Interviewer: The target is endoribonuclease YbeY from a Candidatus Fermentithermobacillaceae bacterium.

Target sequence: MSDLAVELVCMCLEREGRGDRRWEVSVLFTSDAFIAELNREYRGIDGPTDVLSFALSEGEDSGFNEIEGMPDVLGDIVISLDTARAQARSAGKTLEEEIGLLLTHGTLHLLGYDHDTPPKEAAMWGRQDEILSAHFSGKRT

Starting nanobody, numbered sequentially along the chain: QVQLVESGGGLVQPGRSLRLSCAASGYISNFFYVAWYRQAPGKQRELVASIIGRRYILYADSVKGRFTISRDNGKNTVYLQMNSLKPEDTAVYYCNVYPNPYWGQGTQVTVSS

The two are predicted to dock like this:
């Protein structure tokens, strides 16, 4: 899981023109129970979800400054393994492929993509497909 | 299992400050999620503040601007600075980390005239 997370997050950053900096992204793999607590407390939604993203620009700032040579903090991604396993089974995909989708989705959200309108949704999906295809086609040969 | 020890509570007058500490014992690791919760008599335990990942901090609306959560990763210790305390802040305060199904004894904070 950690190797997959590093590869996909780095690939997202490179393809979005962010590869000239060092970035810090935190990823937590957890249960439906814990992600549901976060979903309720910080989004006002009852129940679990597959992924939550916490962009640093949306949270309380603790005095973060850009300093040469230090990683810039992008934010945090929380993924429910329970939901990911269920979604992978339902879609006929491996867990790794489903986790890859969720990681890519979460990272694009941290980078400022959203999907609250049909054009933005299509752009985000297109970007996700490009990144996932590049990563997983290299693994399947 | 991680054992957590809360300290720093006490009886204080409204408007005063306290600093709570949470030290881990036993198994030591860099925690991805650390948080302070509180439980007043007859109430459910509620989240007060959390640190997700390295620097993402969330506060309950009732404590924003008054409370500050921080951590010392080298000491595996979490702090809660509580300023401008109100009677409504009276509760037992607990820290927790994920994953950890166990709660410590907590530390009592009482804000009273």
């Amino acid at each position: 899981m950690s190797d997959l997370a590093v590869e996909l997050v780095c690939m997202c950053l490179e393809r979005e023109g962010r590869g000239d900096r060092r970035w810090e992204v935190s990823v937590l793999f957890t249960s439906d129970a814990f992600i549901a607590e976060l979903n309720r407390e910080y989004r006002g939604i009852d129940g679990p979800t597959d992924v939550l993203s916490f962009a640093l620009s949306e949270g309380e700032d603790s005095g973060f400054n850009e300093i040469e040579g230090m990683p810039d903090v992008l934010g945090d991604i929380v993924i429910s393994l329970d939901t990911a396993r269920a979604q992978a089974r339902s879609a006929g995909k491996t867990l790794e492929e489903e986790i890859g989708l969720l990681l890519t989705h979460g990272t694009l959200h941290l980078l400022g993509y959203d999907h609250d309108t049909p054009p933005k949704e299509a752009a985000m999906w297109g970007r996700q497909d490009e990144i996932l295809s590049a990563h997983f086609s290299g693994k399947r040969t | 299992q991680v054992q957590l020890v809360e300290s720093g509570g006490g009886l204080v007058q409204p408007g005063r400050s306290l600093r709570l500490s949470c030290a881990a014992s036993g198994y030591i690791s860099n925690f991805f999620y650390v948080a302070w919760y509180r439980q007043a008599p007859g109430k459910q335990r509620e989240l007060v503040a959390s640190i997700i990942g390295r620097r993402y901090i969330l506060y309950a609306d009732s404590v924003k601007g008054r409370f500050t959560i921080s951590r010392d990763n080298g000491k595996n210790t979490v702090y809660l600075q509580m300023n401008s305390l109100k009677p409504e802040d009276t509760a037992v305060y607990y820290c927790n980390v994920y994953p950890n199904p166990y709660w410590g004894q907590g530390t009592q904070v009482t804000v009273s005239s």

Designer: Every structure and every effect on binding described here comes from computation, not measurement.

Interviewer: The first variant combines p.Gly53Leu and p.Tyr59Trp in CDR2 with p.Tyr98Asp in CDR3. What happens?

Designer: Originally, Gly53 grazes the target's Ser26 and Asp76, Tyr59 rests on its Glu60, and Tyr98 packs against its Leu28, Thr30 and Phe34, hydrogen bonding to Thr30. The variant ranks worse and has no reliable pose. No single substitution can be blamed, and the starting design remains the current lead.

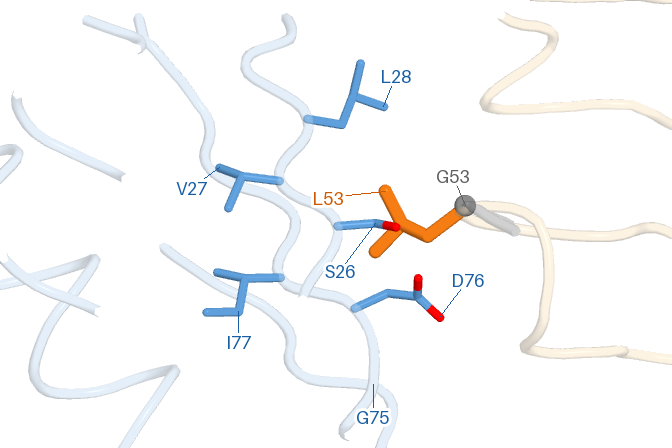
p.Gly53Leu laid onto the earlier pose near target Ser26 and Asp76, with old side chains in gray, new ones in orange and target residues in blue. Only one of the repeated predictions is pictured each time, with dashes for its possible hydrogen bonds; the text counts only contacts that most of the models share.

Interviewer: What about p.Gly53Arg alone, at that glycine beside the target's Ser26 and Asp76?

Designer: It is predicted to improve binding and becomes the current lead. Arg53 packs against both residues and forms salt bridges with the target's Glu24 and Asp76. A long, positive side chain probably suits these acidic strands, reaching charges that glycine cannot. The binder's Arg55 also gains a salt bridge to Asp76.

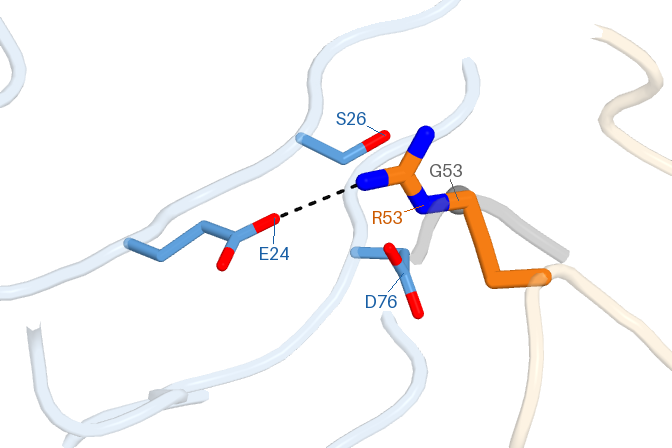
p.Gly53Arg with target Glu24, Ser26 and Asp76.

Interviewer: In CDR1, how does p.Phe32Leu fare?

Designer: Phe32 lies against the target's Leu28, Phe34 and Val78. With leucine the design ranks far worse, and the model cannot place it with confidence. Leucine is hydrophobic too, but may be too small to cover this patch as the flat ring does.

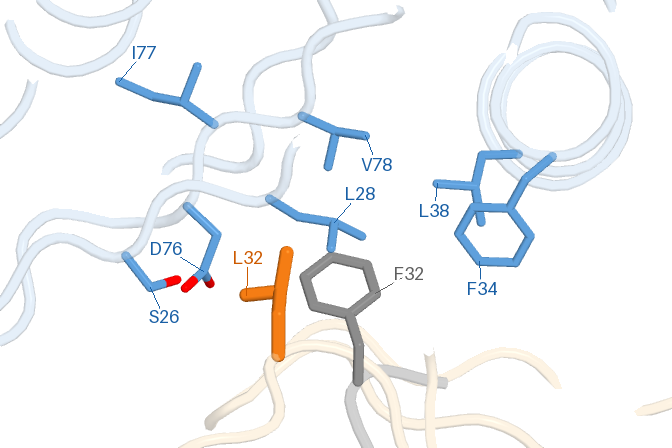
p.Phe32Leu with target residues including Leu28, Phe34 and Val78.

Interviewer: And p.Tyr98Phe, which removes just a hydroxyl?

Designer: In the current lead, Tyr98 packs on the target's Leu28 and Phe34 and hydrogen bonds to its Thr30. The substitution is predicted to impair binding severely. No dependable pose emerges, but since the ring is retained, the hydroxyl's bond to Thr30 is the likely loss.

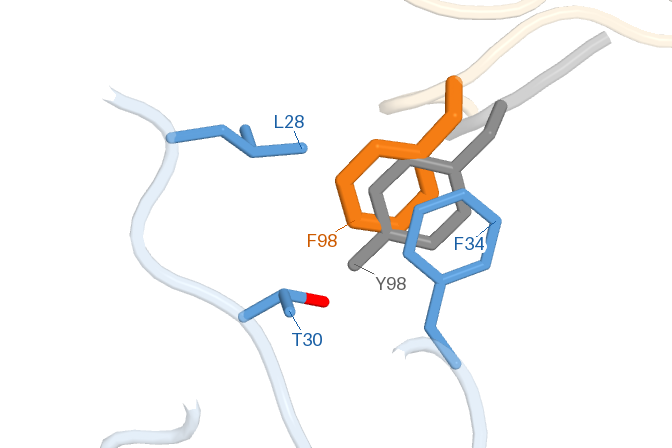
p.Tyr98Phe with target Leu28, Thr30 and Phe34.

Interviewer: What does p.Ile52Trp do in CDR2?

Designer: Ile52 sits among the target's Leu38, Tyr42 and Phe54. Tryptophan ranks far worse, leaving the binding geometry uncertain. Its bulky rings plausibly overfill a space that suits a compact hydrophobic side chain.

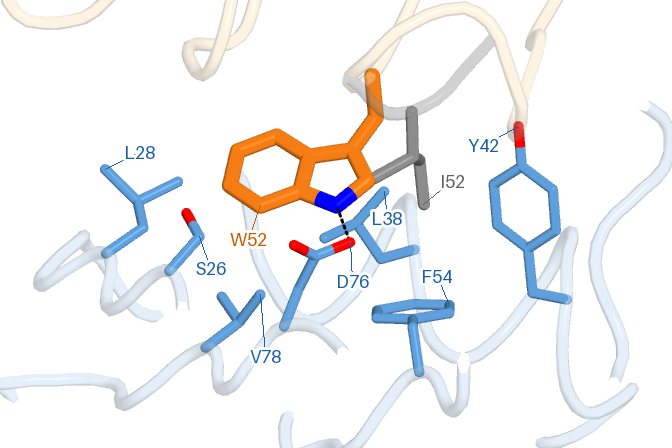
p.Ile52Trp with target residues including Leu38, Tyr42 and Phe54.

Interviewer: Further along that loop, what about p.Arg55Gly?

Designer: Arg55 packs on the target's Val73, forms a salt bridge with its Asp76 and makes a backbone hydrogen bond with its Glu60. This variant ranks worse, with no trustworthy pose. Losing the side-chain contacts may be costly in this version of the loop, so Arg55 stays in the current lead.

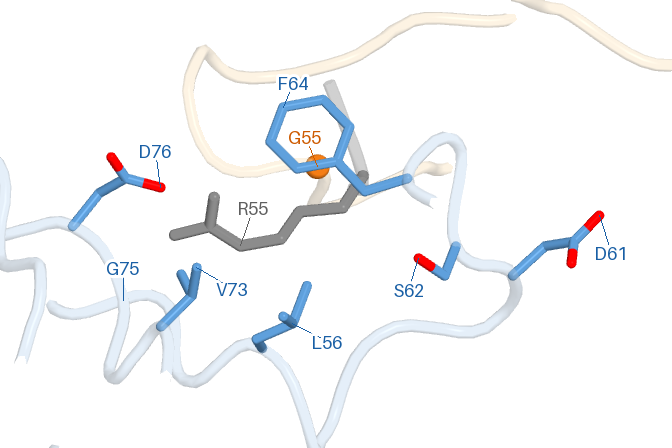
p.Arg55Gly with target residues including Val73 and Asp76.

Interviewer: How does p.Tyr98Leu compare, replacing the tyrosine that meets the target's Leu28, Thr30 and Phe34?

Designer: Predicted binding is greatly impaired, and the complex has no convincing arrangement. Like phenylalanine, leucine cannot hydrogen bond to Thr30 through its side chain, which suggests that hydrophobic bulk alone is insufficient here.

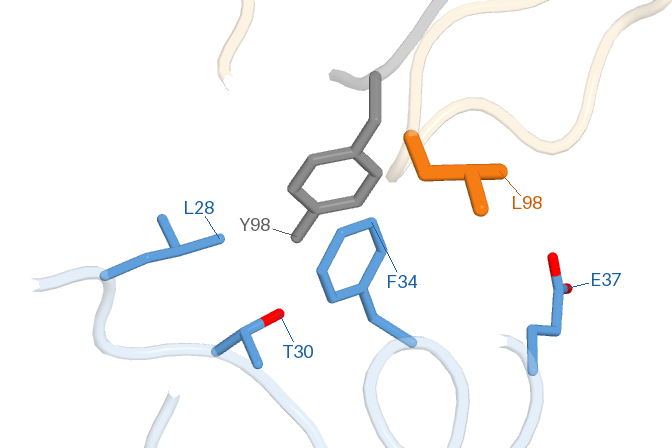
p.Tyr98Leu with target residues including Leu28, Thr30 and Phe34.

Interviewer: What happens with p.Ser50Asn in CDR2?

Designer: Ser50 hydrogen bonds to Tyr42 on a target helix. Asparagine ranks worse, even though it keeps that bond, packs on Tyr42 and adds a bond to the target's Glu41. The contacts don't explain the drop; perhaps the larger group fits less comfortably.

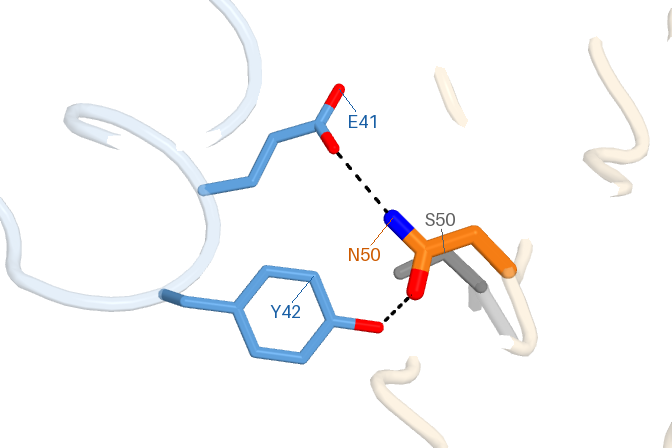
p.Ser50Asn with target Glu41 and Tyr42.

Interviewer: And p.Leu58Asn, also in CDR2?

Designer: Leu58 packs against the target's Glu41 and Tyr42. The substitution is predicted to improve binding, giving a new current lead. Asn58 touches the same residues, and its amide may be a better neighbor for the charged Glu41.

The gain could also be indirect. The binder's Ser50 picks up a hydrogen bond to Glu41, and its Phe32 reaches the target's Leu38 and Phe54. Meanwhile, Arg53 loses its salt bridge to Glu24, and Arg55 lets go of Val73 and Asp76.

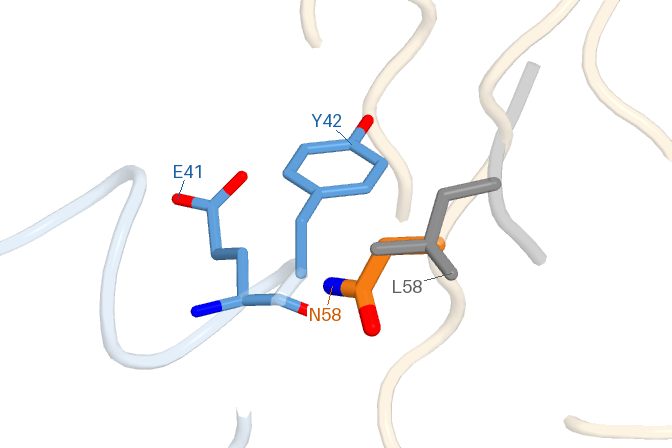
p.Leu58Asn with target Glu41 and Tyr42.

Interviewer: What does p.Tyr98Asp do by itself on this lead?

Designer: Tyr98 here packs on the target's Leu28, Thr30 and Phe34 and hydrogen bonds to Thr30. The variant ranks worse. Asp98 retains only the Phe34 contact, although the binder's Arg53 gains a hydrogen bond to target Ser26. Aspartate is polar but probably too short to stand in for tyrosine.

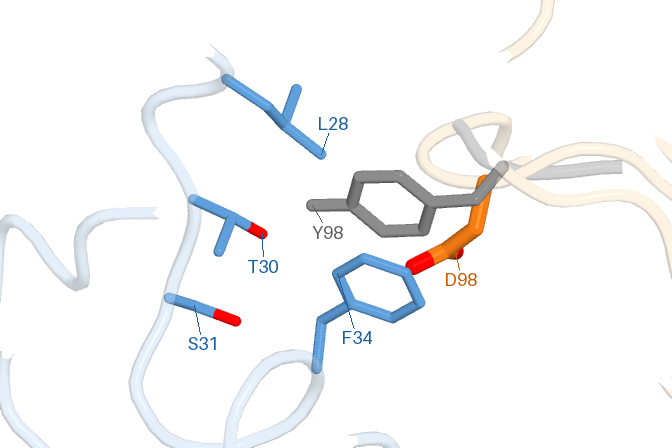
p.Tyr98Asp with target Leu28, Thr30, Ser31 and Phe34.

Interviewer: Suppose p.Arg53Gly, p.Arg54Leu and p.Tyr98Asp come together?

Designer: Beforehand, Arg53 touches the target's Leu56 and pairs with its Asp76, Arg54 has no consistent partner, and Tyr98 makes the contacts just described. The combination ranks far worse, and the pose shifts.

Leu54 packs on the target's Glu24, Val25, Ser26, Val73 and Asp76, with a backbone hydrogen bond to Asp76. However, Gly53 only brushes Asp76, and Asp98 keeps just Phe34. Losing the salt bridge and the Thr30 bond plausibly outweighs the new packing, though the individual effects can't be separated. The current lead stands.

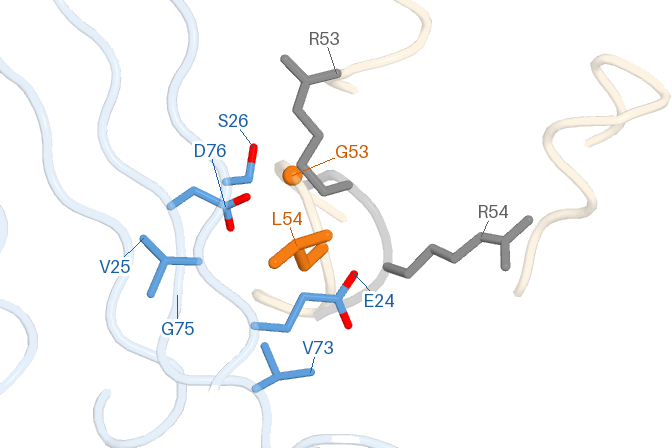
p.Arg54Leu and p.Arg53Gly, with the old binder laid onto the new pose near target Glu24, Ser26, Val73 and Asp76.

Interviewer: What about p.Arg54Leu, p.Arg55Gly and p.Ile57Thr, all in CDR2?

Designer: Arg54 still lacks a steady contact. Arg55 now packs on the target's Leu56 and Asp61 and hydrogen bonds to the backbone of its Ala55 and Glu58, while Ile57 just skims its Tyr42. This variant ranks better, and all three substitutions enter the current lead.

Leu54 settles against the target's Leu56, Val73, Gly75 and Asp76. Gly55 has no stable contact, and Thr57 remains marginal. The binder's Arg53 leaves Leu56 and regains its salt bridge to Glu24. Leucine may suit that largely nonpolar patch, with glycine letting the loop adjust, but none earns individual credit. Since p.Arg55Gly alone ranks worse on an earlier lead, its effect seems to depend on context.

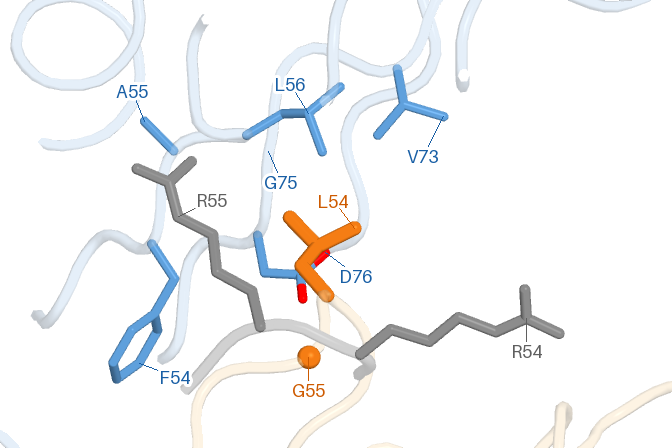
p.Arg54Leu and p.Arg55Gly, with the old binder laid onto the new pose near target Leu56, Val73, Gly75 and Asp76.

Interviewer: How does p.Ser50Ile turn out?

Designer: Ser50 now hydrogen bonds to the target's Glu41 and Tyr42, with a backbone bond to Tyr42 as well. Isoleucine is predicted to impair binding sharply, and no credible pose results. A branched, nonpolar group probably crowds the site while giving up the hydroxyl's bonds.

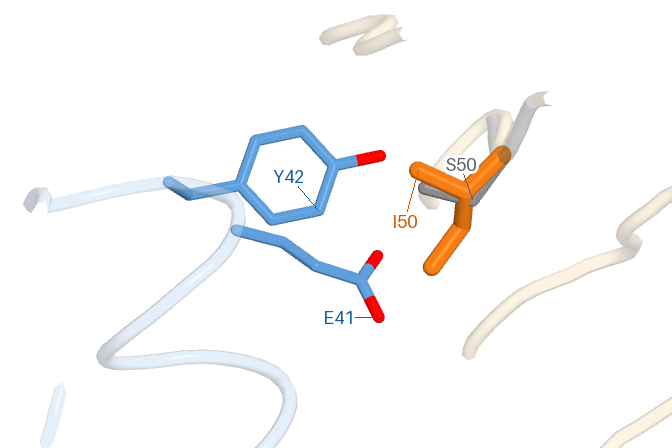
p.Ser50Ile laid onto the earlier pose beside target Glu41 and Tyr42.

Interviewer: And removing that serine's side chain with p.Ser50Gly?

Designer: That also ranks far worse. Gly50 scarcely reaches the target's Tyr42, the hydrogen bonds disappear, and the binder's Tyr33 loses contact with target Leu38 and Glu41. Taken with asparagine and isoleucine, this suggests the position needs both small size and hydrogen bonding.

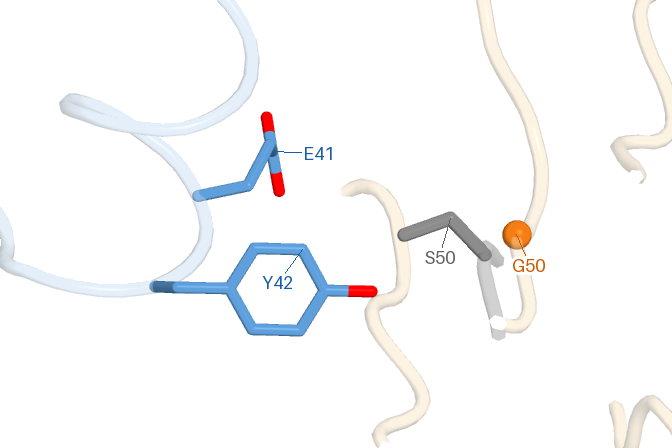
p.Ser50Gly with target Glu41 and Tyr42.

Interviewer: What does p.Asn30Asp do in CDR1?

Designer: Asn30 has no regular contact with the target. The variant ranks about the same and is not carried forward. Asp30 finds no partner either, so the added charge presumably has little to act on.

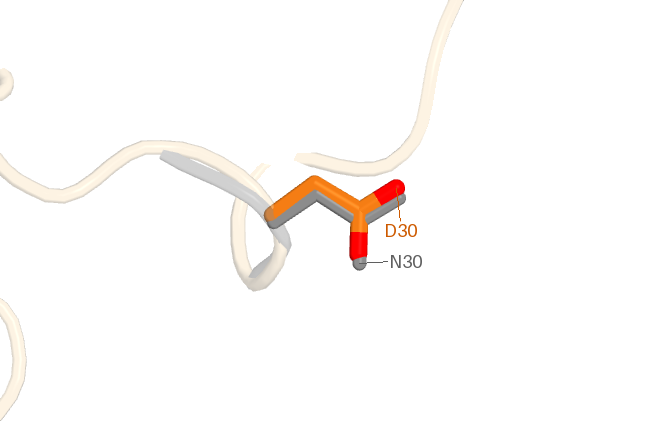
p.Asn30Asp, with no target residue close enough to be drawn.

Interviewer: And p.Tyr98Asp on the current lead?

Designer: Tyr98 packs on the target's Thr30 and Phe34 and still hydrogen bonds to Thr30. Aspartate is again predicted to impair binding. It touches only Phe34, and the binder's Leu54 slips off target Val73. The remodeled CDR2 apparently cannot make up for losing the tyrosine.

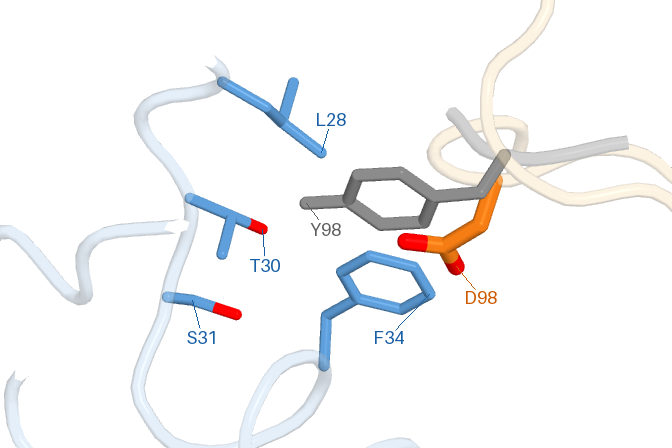
p.Tyr98Asp with target Leu28, Thr30, Ser31 and Phe34.

Interviewer: Which design is best overall?

Designer: The one carrying p.Gly53Arg, p.Arg54Leu, p.Arg55Gly, p.Ile57Thr and p.Leu58Asn. It ranks far better than the start, with moderate confidence in its predicted interface.

Its sequence is: QVQLVESGGGLVQPGRSLRLSCAASGYISNFFYVAWYRQAPGKQRELVASIIRLGYTNYADSVKGRFTISRDNGKNTVYLQMNSLKPEDTAVYYCNVYPNPYWGQGTQVTVSS

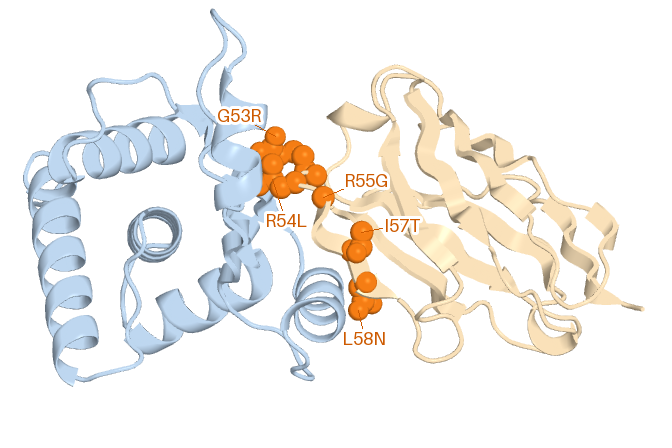
The whole final complex, with the target in pale blue, the binder in pale orange and side chains that differ from the start as orange spheres.

Interviewer: So what does this target want from a binder?

Designer: The predictions favor hydrophobic cover with well-placed polar groups around it. The binder's aromatic Phe32 spans the target's Leu28, Phe34, Leu38, Phe54 and Val78, while compact Ile52 fits against Tyr42 and Phe54. Tyr33 and Tyr56 add packing and hydrogen bonds, though neither is varied here.

Among the binder's polar positions, the predictions favor tyrosine at 98 to bond with target Thr30, serine at 50 and asparagine at 58 facing Glu41 and Tyr42, and arginine at 53 for Glu24 and Asp76. Leucine at 54, against the target's Leu56 and Val73, is favored as part of a set with Gly55 and Thr57.

They argue against shrinking Phe32 to leucine, enlarging Ile52 to tryptophan, making Ser50 either larger or smaller, and giving up the ring or hydroxyl of Tyr98.